# Fitting a minibinder to a lipocalin-like protein

How can a small protein satisfy a surface where aromatic rings lie among charged side chains? Rings favor close nonpolar packing, while charges need water or a well-placed polar partner. This is the problem posed by our target, a lipocalin-like domain-containing protein from Pedobacter sp.

The target sequence is MKSLLYTLLAIVFITSTAGKTTSSDKGLEKQLLGKWQFTGQSGGFTGGTEPAKSNSVRIIEFKRDGKYVRYKNGEPMYQGNYELCKAKSIYTGKIENAIRFDPKVDATETGNILTIDGDSLILADNFNDGYTLGYKRLSPL

The starting binder, 78 residues long, is SLEEEAEKAKEEILEVLKERYGVKEFKLIELKLDEKKRVATFDFEDPDGNDYQVGFHADTRIAILSSELDEPVRVQLA

The two are predicted to dock like this:
């Protein structure tokens, strides 16, 4: 009951950012490419909001060929593969854009619900009591 | 008690973290208990200074692992 209300709040943000600018899988992949800086997360069992720690600059980079890299304070900490997909969202009950990280050959994962609106990326855990992670696109310099 | 349940779960949580991240040791930085929600929140740090937050619900024994290194993951403890 109350968890559905939190889901609706997250969905409202996602849908408002995804308006008429939603594109095909090829367009979505193109929008995803590049570096994104973690800004914070909300949810979990406590339901609170936690801004990104000032002493930990976390960046995720999405590359061509389905590869990604996670950086902390400029150092590569992990790299792997990602896969864009569709998944039924626990937030909307509808099939939404999603992303799988390091999918296994035989596994069927629901993926994380993915929303991009301009310079804003939102990755939401597609399970109860999960987190919604916010990222901002890094400015080209 | 929630504290006792959290202490029992701590070792199992550490095994999951070690397996998932390939880290031999973690330092427990903080353990917060929310008696109303029956939730324990563990903050761990590895030797490289990476932080891991684990939420644990005592009644379901579900843990949610959140780290600086990957996406959150939901784990059912024994």
């Amino acid at each position: 009951m109350k968890s559905l209300l939190y889901t609706l709040l997250a969905i409202v943000f996602i849908t408002s950012t995804a308006g008429k600018t939603t594109s095909s899988d090829k367009g979505l992949e193109k929008q995803l490419l590049g570096k994104w800086q973690f800004t914070g997360q909300s949810g979990g069992f406590t339901g609170g909001t936690e801004p990104a720690k000032s002493n930990s600059v976390r960046i995720i980079e999405f590359k061509r060929d389905g590869k990604y890299v996670r950086y902390k304070n400029g150092e590569p900490m992990y790299q792997g593969n990602y896969e864009l997909c569709k998944a039924k969202s626990i937030y909307t009950g509808k099939i939404e854009n999603a992303i799988r990280f390091d999918p296994k050959v035989d596994a069927t994962e629901t993926g994380n619900i993915l929303t991009i609106d301009g310079d804003s990326l939102i990755l939401a855990d597609n399970f109860n009591d999960g987190y919604t992670l916010g990222y901002k696109r890094l400015s080209p310099l | 008690s929630l504290e006792e349940e959290a202490e029992k779960a701590k070792e199992e949580i550490l095994e999951v973290l070690k397996e998932r991240y390939g880290v031999k040791e973690f330092k427990l930085i903080e353990l917060k208990l929310d008696e109303k929600k029956r939730v324990a929140t563990f903050d761990f740090e590895d030797p490289d200074g990476n932080d891991y937050q684990v939420g644990f619900h005592a009644d379901t024994r579900i843990a949610i692992l959140s780290s600086e290194l990957d996406e959150p993951v939901r784990v059912q403890l024994a």

Nothing here is measured: all structures and outcomes are computed predictions. Every mutation is made in the binder, on the running best, which is initially the starting design.

## 1. Positions 49, 50, 69 and 71

With G to N at position 49, N to G at 50, L to G at 69 and E to V at 71, is the binder predicted to attach better? No, it attaches less well in the model. Hydrogen bonds from positions 49 and 50 to target K72 disappear, as does packing against target M77. V71 still meets target F101 but cannot form a salt bridge with target R70. Binder D70 takes up that pairing, apparently without making up for the losses.

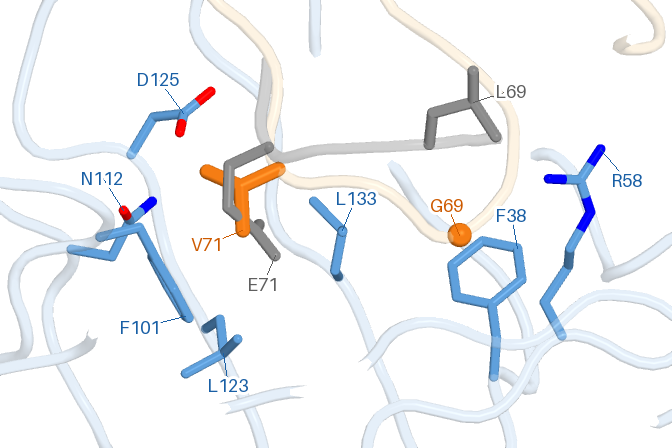
E to V at 71 and L to G at 69 near target F101, N112 and R58, with old side chains gray, new ones orange and target residues blue. In every panel, a dashed line is a polar contact in that particular model; the discussion ignores those that don't recur across predictions.

## 2. Position 71

Does E to D at position 71 improve predicted binding, or is it a liability? It is a severe liability, leaving no reliable model of the complex. Glutamate packs against target F101 and pairs with target R70. Aspartate keeps the charge but is one carbon shorter, so reach probably matters.

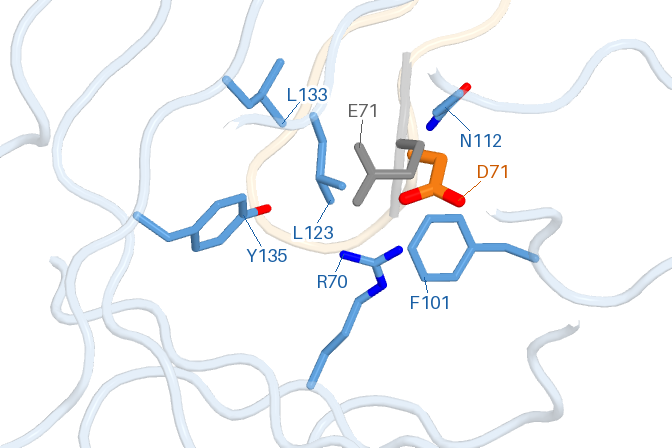
E to D at 71, overlaid on the earlier pose, with target R70 and F101.

## 3. Positions 39, 56, 68 and 70

Do V to R at position 39, F to W at 56, E to Q at 68 and D to S at 70 compromise predicted binding? Yes, badly, and the binder cannot be placed with confidence. Arginine puts a charge where valine packs on target F45, and glutamine removes the charge that pairs with target K72. Either could hurt, but the mutations cannot be judged separately.

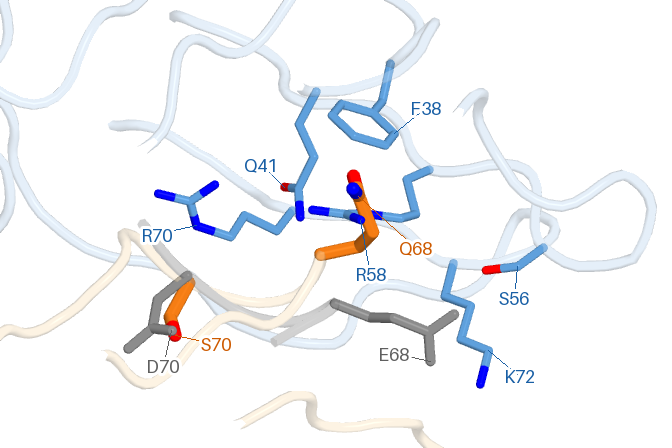
E to Q at 68 and D to S at 70, overlaid on the earlier pose, with target R58, R70 and K72.

## 4. Position 71

What does E to Q at position 71 do to the predicted strength of the complex? It strengthens it, and this candidate becomes the running best. Glutamine keeps the packing on target F101 and trades the salt bridge with target R70 for a hydrogen bond, although the backbone of binder L69 loses its bond to that arginine. A neutral amide of the same length is plausibly easier to bury beside a ring.

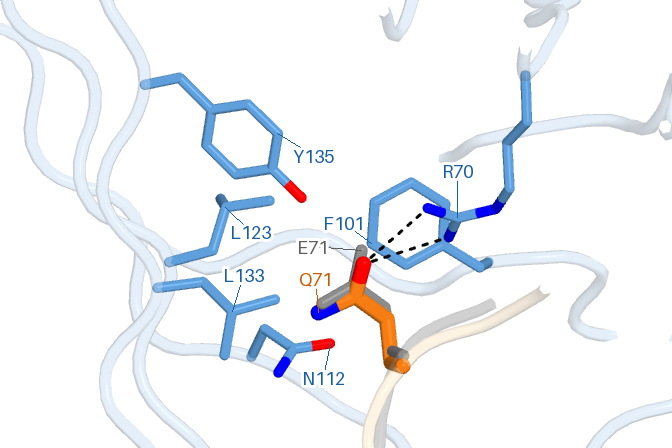
E to Q at 71, with target R70 and F101.

## 5. Positions 37 and 39

With K to V at position 37 and V to P at 39, does the candidate gain or lose predicted affinity? It loses a great deal. V37 cannot make lysine's hydrogen bond to the backbone of target T46. P39 still touches target F45, but proline lacks a backbone NH and may distort its strand.

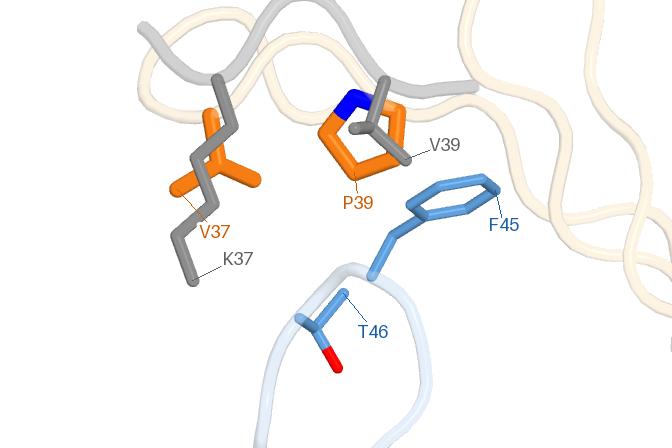
K to V at 37 and V to P at 39, with target F45 and T46.

## 6. Positions 53 and 68

After Q to S at position 53 and E to D at 68, is the binder predicted to attach better? No, about as before, so the running best stays. Serine gives up hydrogen bonds to target E50 and Y131. Aspartate loses the bond to target S56 but forms salt bridges with target R58 and K72, which may offset the losses.

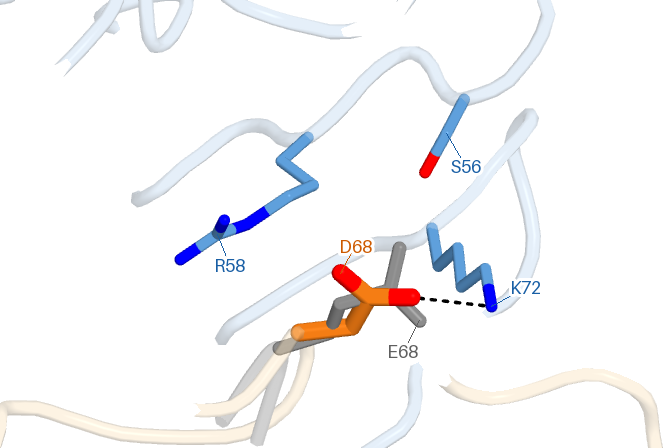
E to D at 68, with target S56, R58 and K72.

## 7. Position 39

Does V to M at position 39 help predicted binding, or is it a liability? It is a major liability. Methionine still packs on target F45, but binder I62 loses that ring and binder K37 loses target T46. The longer side chain seems to disturb its neighbors, so being nonpolar is not enough.

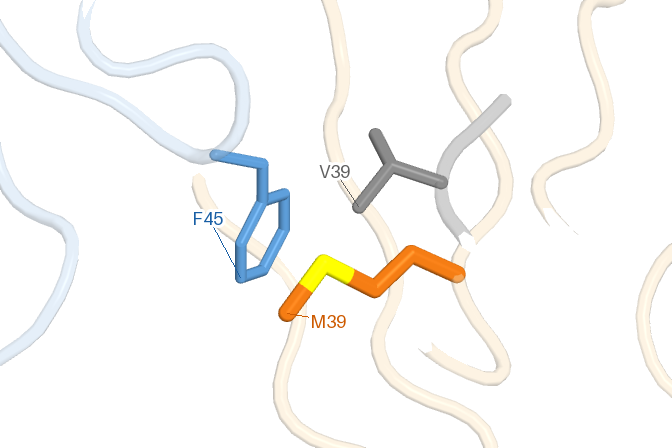
V to M at 39, with target F45.

## 8. Positions 55 and 71

Do G to S at position 55 and Q to E at 71 compromise predicted binding? Yes, heavily. E71 restores the salt bridge with target R70 but undoes the earlier gain. S55 adds a side chain near target F45 and Y131, while binder S66 loses target Q41 and Y131, and binder N50 loses target K72. Crowding at 55 may compound the reversal.

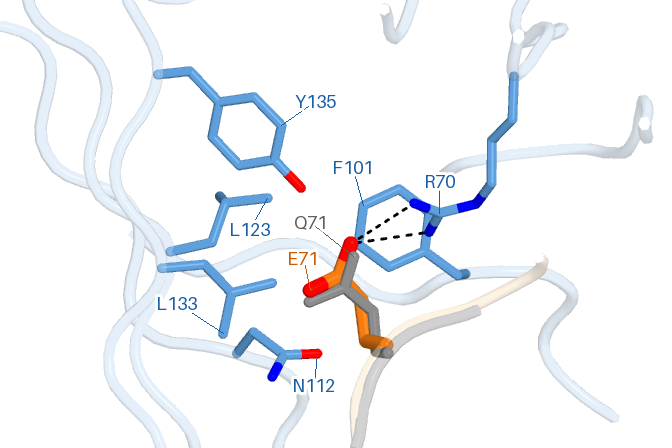
Q to E at 71, with target R70, F101 and N112.

## 9. Position 39

What does V to E at position 39 do to the modelled complex? It weakens it sharply. Glutamate touches target F45, yet binder K37 and I62 lose the same contacts as with methionine. Since charged and nonpolar replacements do similar damage, valine's compact, branched shape is probably what counts.

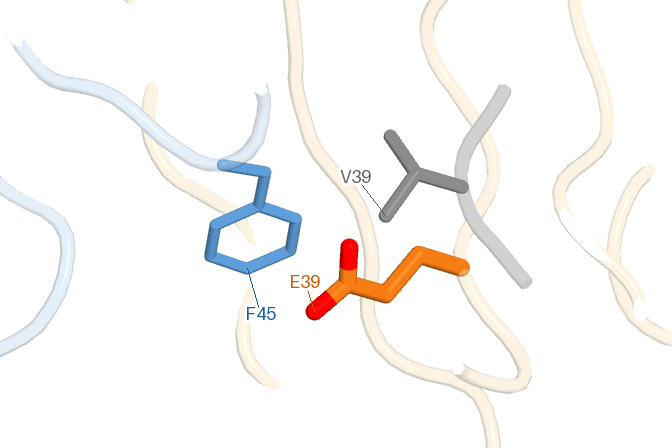
V to E at 39, with target F45.

## 10. Positions 66 and 68

With S to I at position 66 and E to R at 68, is affinity expected to rise or fall? It is expected to fall steeply, and no dependable binding arrangement emerges. Isoleucine cannot make serine's hydrogen bond to target Q41, and arginine brings positive charge toward target R58 and K72. Either mismatch could be responsible.

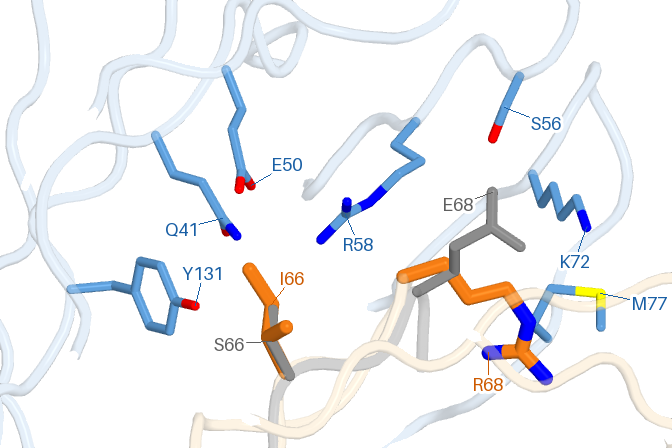
S to I at 66 and E to R at 68, overlaid on the earlier pose, with target Q41, R58 and K72.

## 11. Positions 62 and 69

Do I to W at position 62 and L to D at 69 give better predicted attachment? No, far worse, with the binder's placement left uncertain. I62 packs on target F45 and L69 on target M77. Tryptophan may be too bulky for the former contact, and aspartate too polar for the latter.

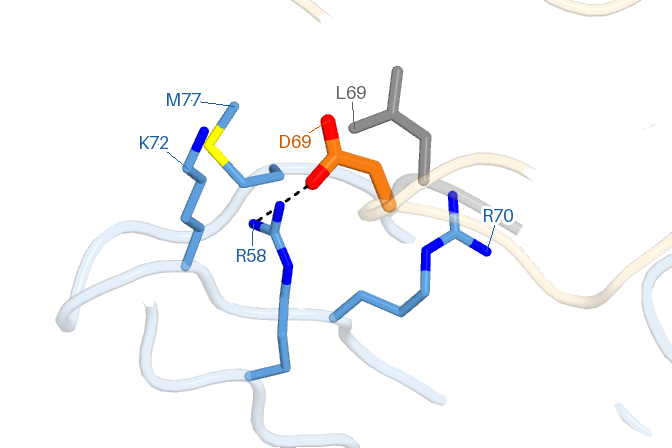
L to D at 69, with target K72 and M77.

## 12. Positions 66 and 70

Do S to N at position 66 and D to A at 70 improve predicted binding, or hinder it? They improve it, and both enter the running best. Asparagine keeps serine's hydrogen bond to target Q41 and its packing on target Y131, while position 70 still only grazes target R70. The new contacts lie elsewhere: binder R20 pairs with target D106, and binder Q71 bonds to target N112. This suggests a small resettling that cannot be credited to either mutation alone.

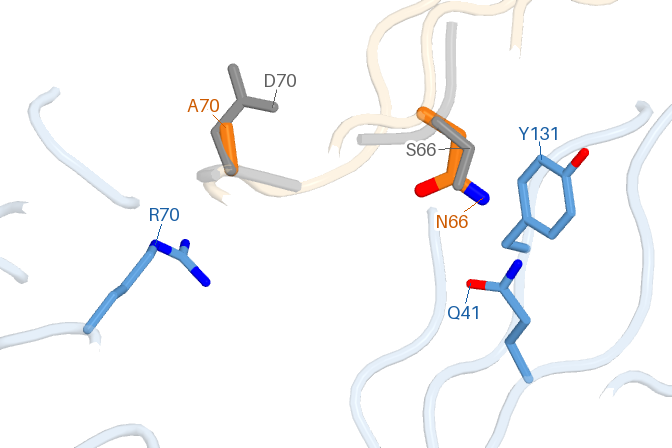
S to N at 66 and D to A at 70, with target Q41, R70 and Y131.

## 13. Position 74

Does R to K at position 74 compromise binding? No, predicted binding is intact, and the running best keeps its arginine. Both residues pack on target F127, presumably because either long chain can lie against the ring.

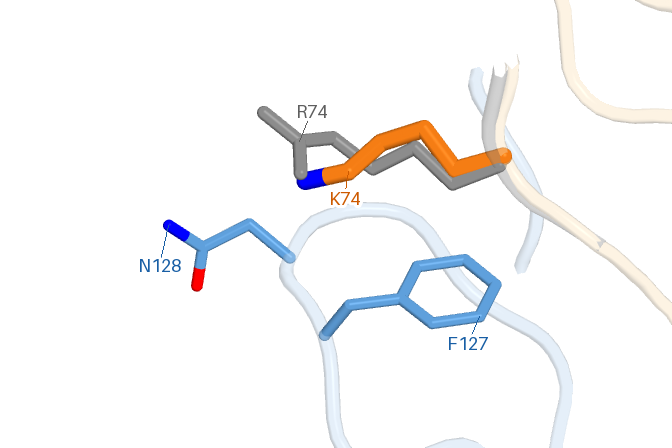
R to K at 74, with target F127 and N128.

## 14. Positions 55 and 74

What do G to E at position 55 and R to K at 74 do to the predicted strength of the complex? They weaken it drastically, and no convincing complex forms in the model. Lysine alone is neutral, so suspicion falls on E55. Glycine lies just at the edge of target F45, where a charged side chain may have no room.

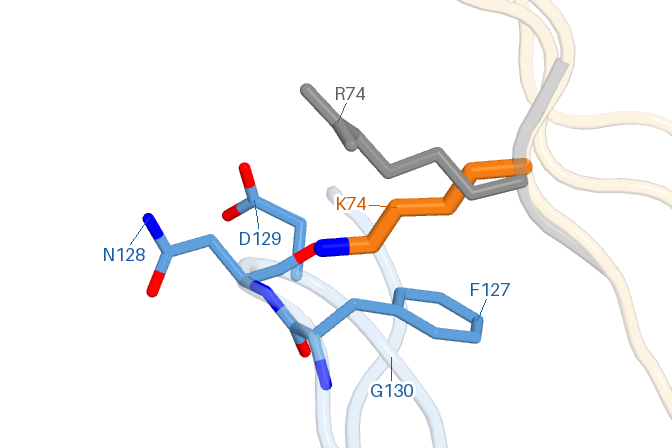
R to K at 74, overlaid on the earlier pose, with target F127 and D129.

## 15. Positions 55 and 70

With G to E at position 55 and A to D at 70, does the candidate gain or lose predicted affinity? It loses heavily, again without a trustworthy placement. Position 70 only brushes target R70, and earlier running bests accommodate aspartate there, so E55 is the likelier cause.

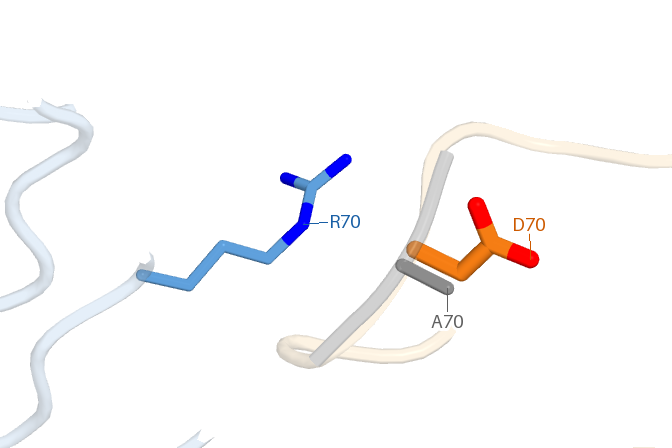
A to D at 70, overlaid on the earlier pose, with target R70.

## 16. Positions 37 and 51

After K to A at position 37 and D to V at 51, is the binder predicted to attach better? No, about as before, and neither is kept. The hydrogen bond to target T46 and the salt bridge with target K53 vanish, as does binder Q71's bond to target N112. These links appear dispensable, which points toward proline as the trouble in candidate 5.

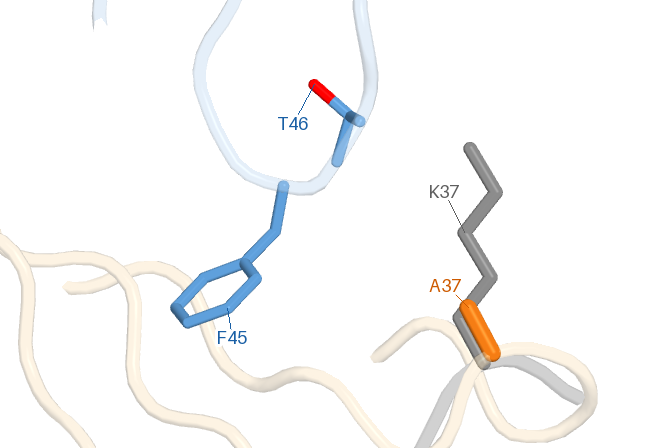
K to A at 37, with target F45 and T46.

## 17. Positions 43, 53, 56 and 70

Do D to Y at position 43, Q to K at 53, F to L at 56 and A to D at 70 improve predicted binding, or are they a liability? They improve it, and all join the running best. Binder K53 makes a salt bridge with target E50 in place of glutamine's hydrogen bonds. Binder L69 gains packing on target K72, and binder Q71 switches from target N112 to Y135. Y43, L56 and D70 make little or no contact. The new charge pair is a plausible contributor, but it is not tested alone.

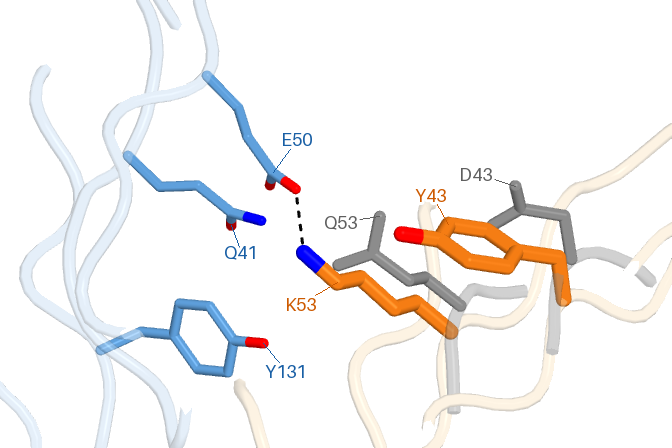
Q to K at 53 and D to Y at 43, with target Q41, E50 and Y131.

## 18. Positions 53 and 71

Do K to Q at position 53 and Q to N at 71 compromise predicted binding? Yes, severely. Q53 bonds to target Y131 but gives up the salt bridge with target E50. The shorter N71 retains target R70 and F101 but no longer reaches target Y135. Both losses may contribute.

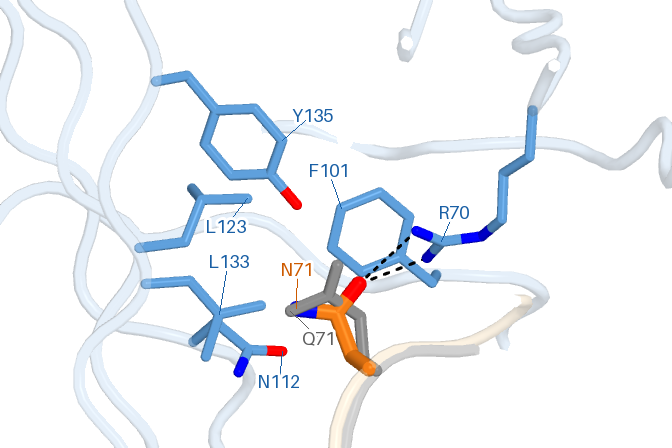
Q to N at 71, with target R70, F101 and Y135.

## What this target wants

Candidate 17 is the best overall, with a confidently modelled interface and far better predicted binding than the start. It carries Y43, K53, L56, N66, D70 and Q71.

Its sequence is SLEEEAEKAKEEILEVLKERYGVKEFKLIELKLDEKKRVATFYFEDPDGNDYKVGLHADTRIAILNSELDQPVRVQLA

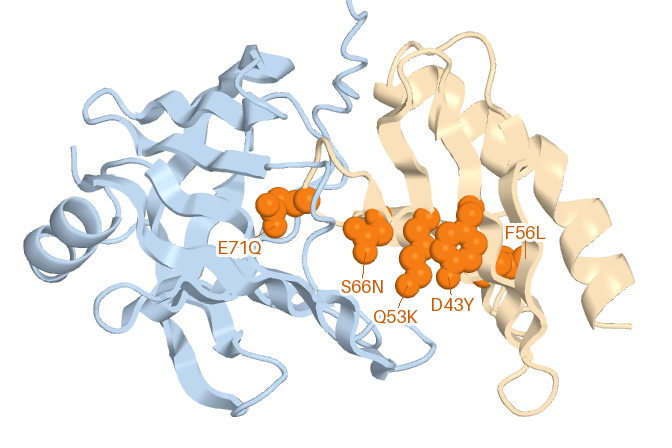
The final complex, with the target pale blue, the binder pale orange and side chains that differ from the start as orange spheres.

The predictions favor a snug nonpolar patch around target F45, built from binder V39, H57, I62 and I64, with glycine kept at 55. Binder I64 also meets target F127 and Y131, and binder P72 packs on target Y131 and L133. Toward target F127, either arginine or lysine serves at 74.

At 71, they favor glutamine, neutral and long enough to link target R70, F101 and Y135. With less certainty, since these mutations come in groups, they favor a small polar residue at 66 for target Q41, an acid at 68 for target R58 and K72, leucine at 69 for target M77, and lysine at 53 for target E50.

They argue against longer side chains or proline at 39, a side chain at 55, and a shortened or acidic residue at 71. Arginine at 68, tryptophan at 62 and aspartate at 69 are also suspect. On this surface, a salt bridge appears to pay only when the side chain carrying it also suits its surroundings.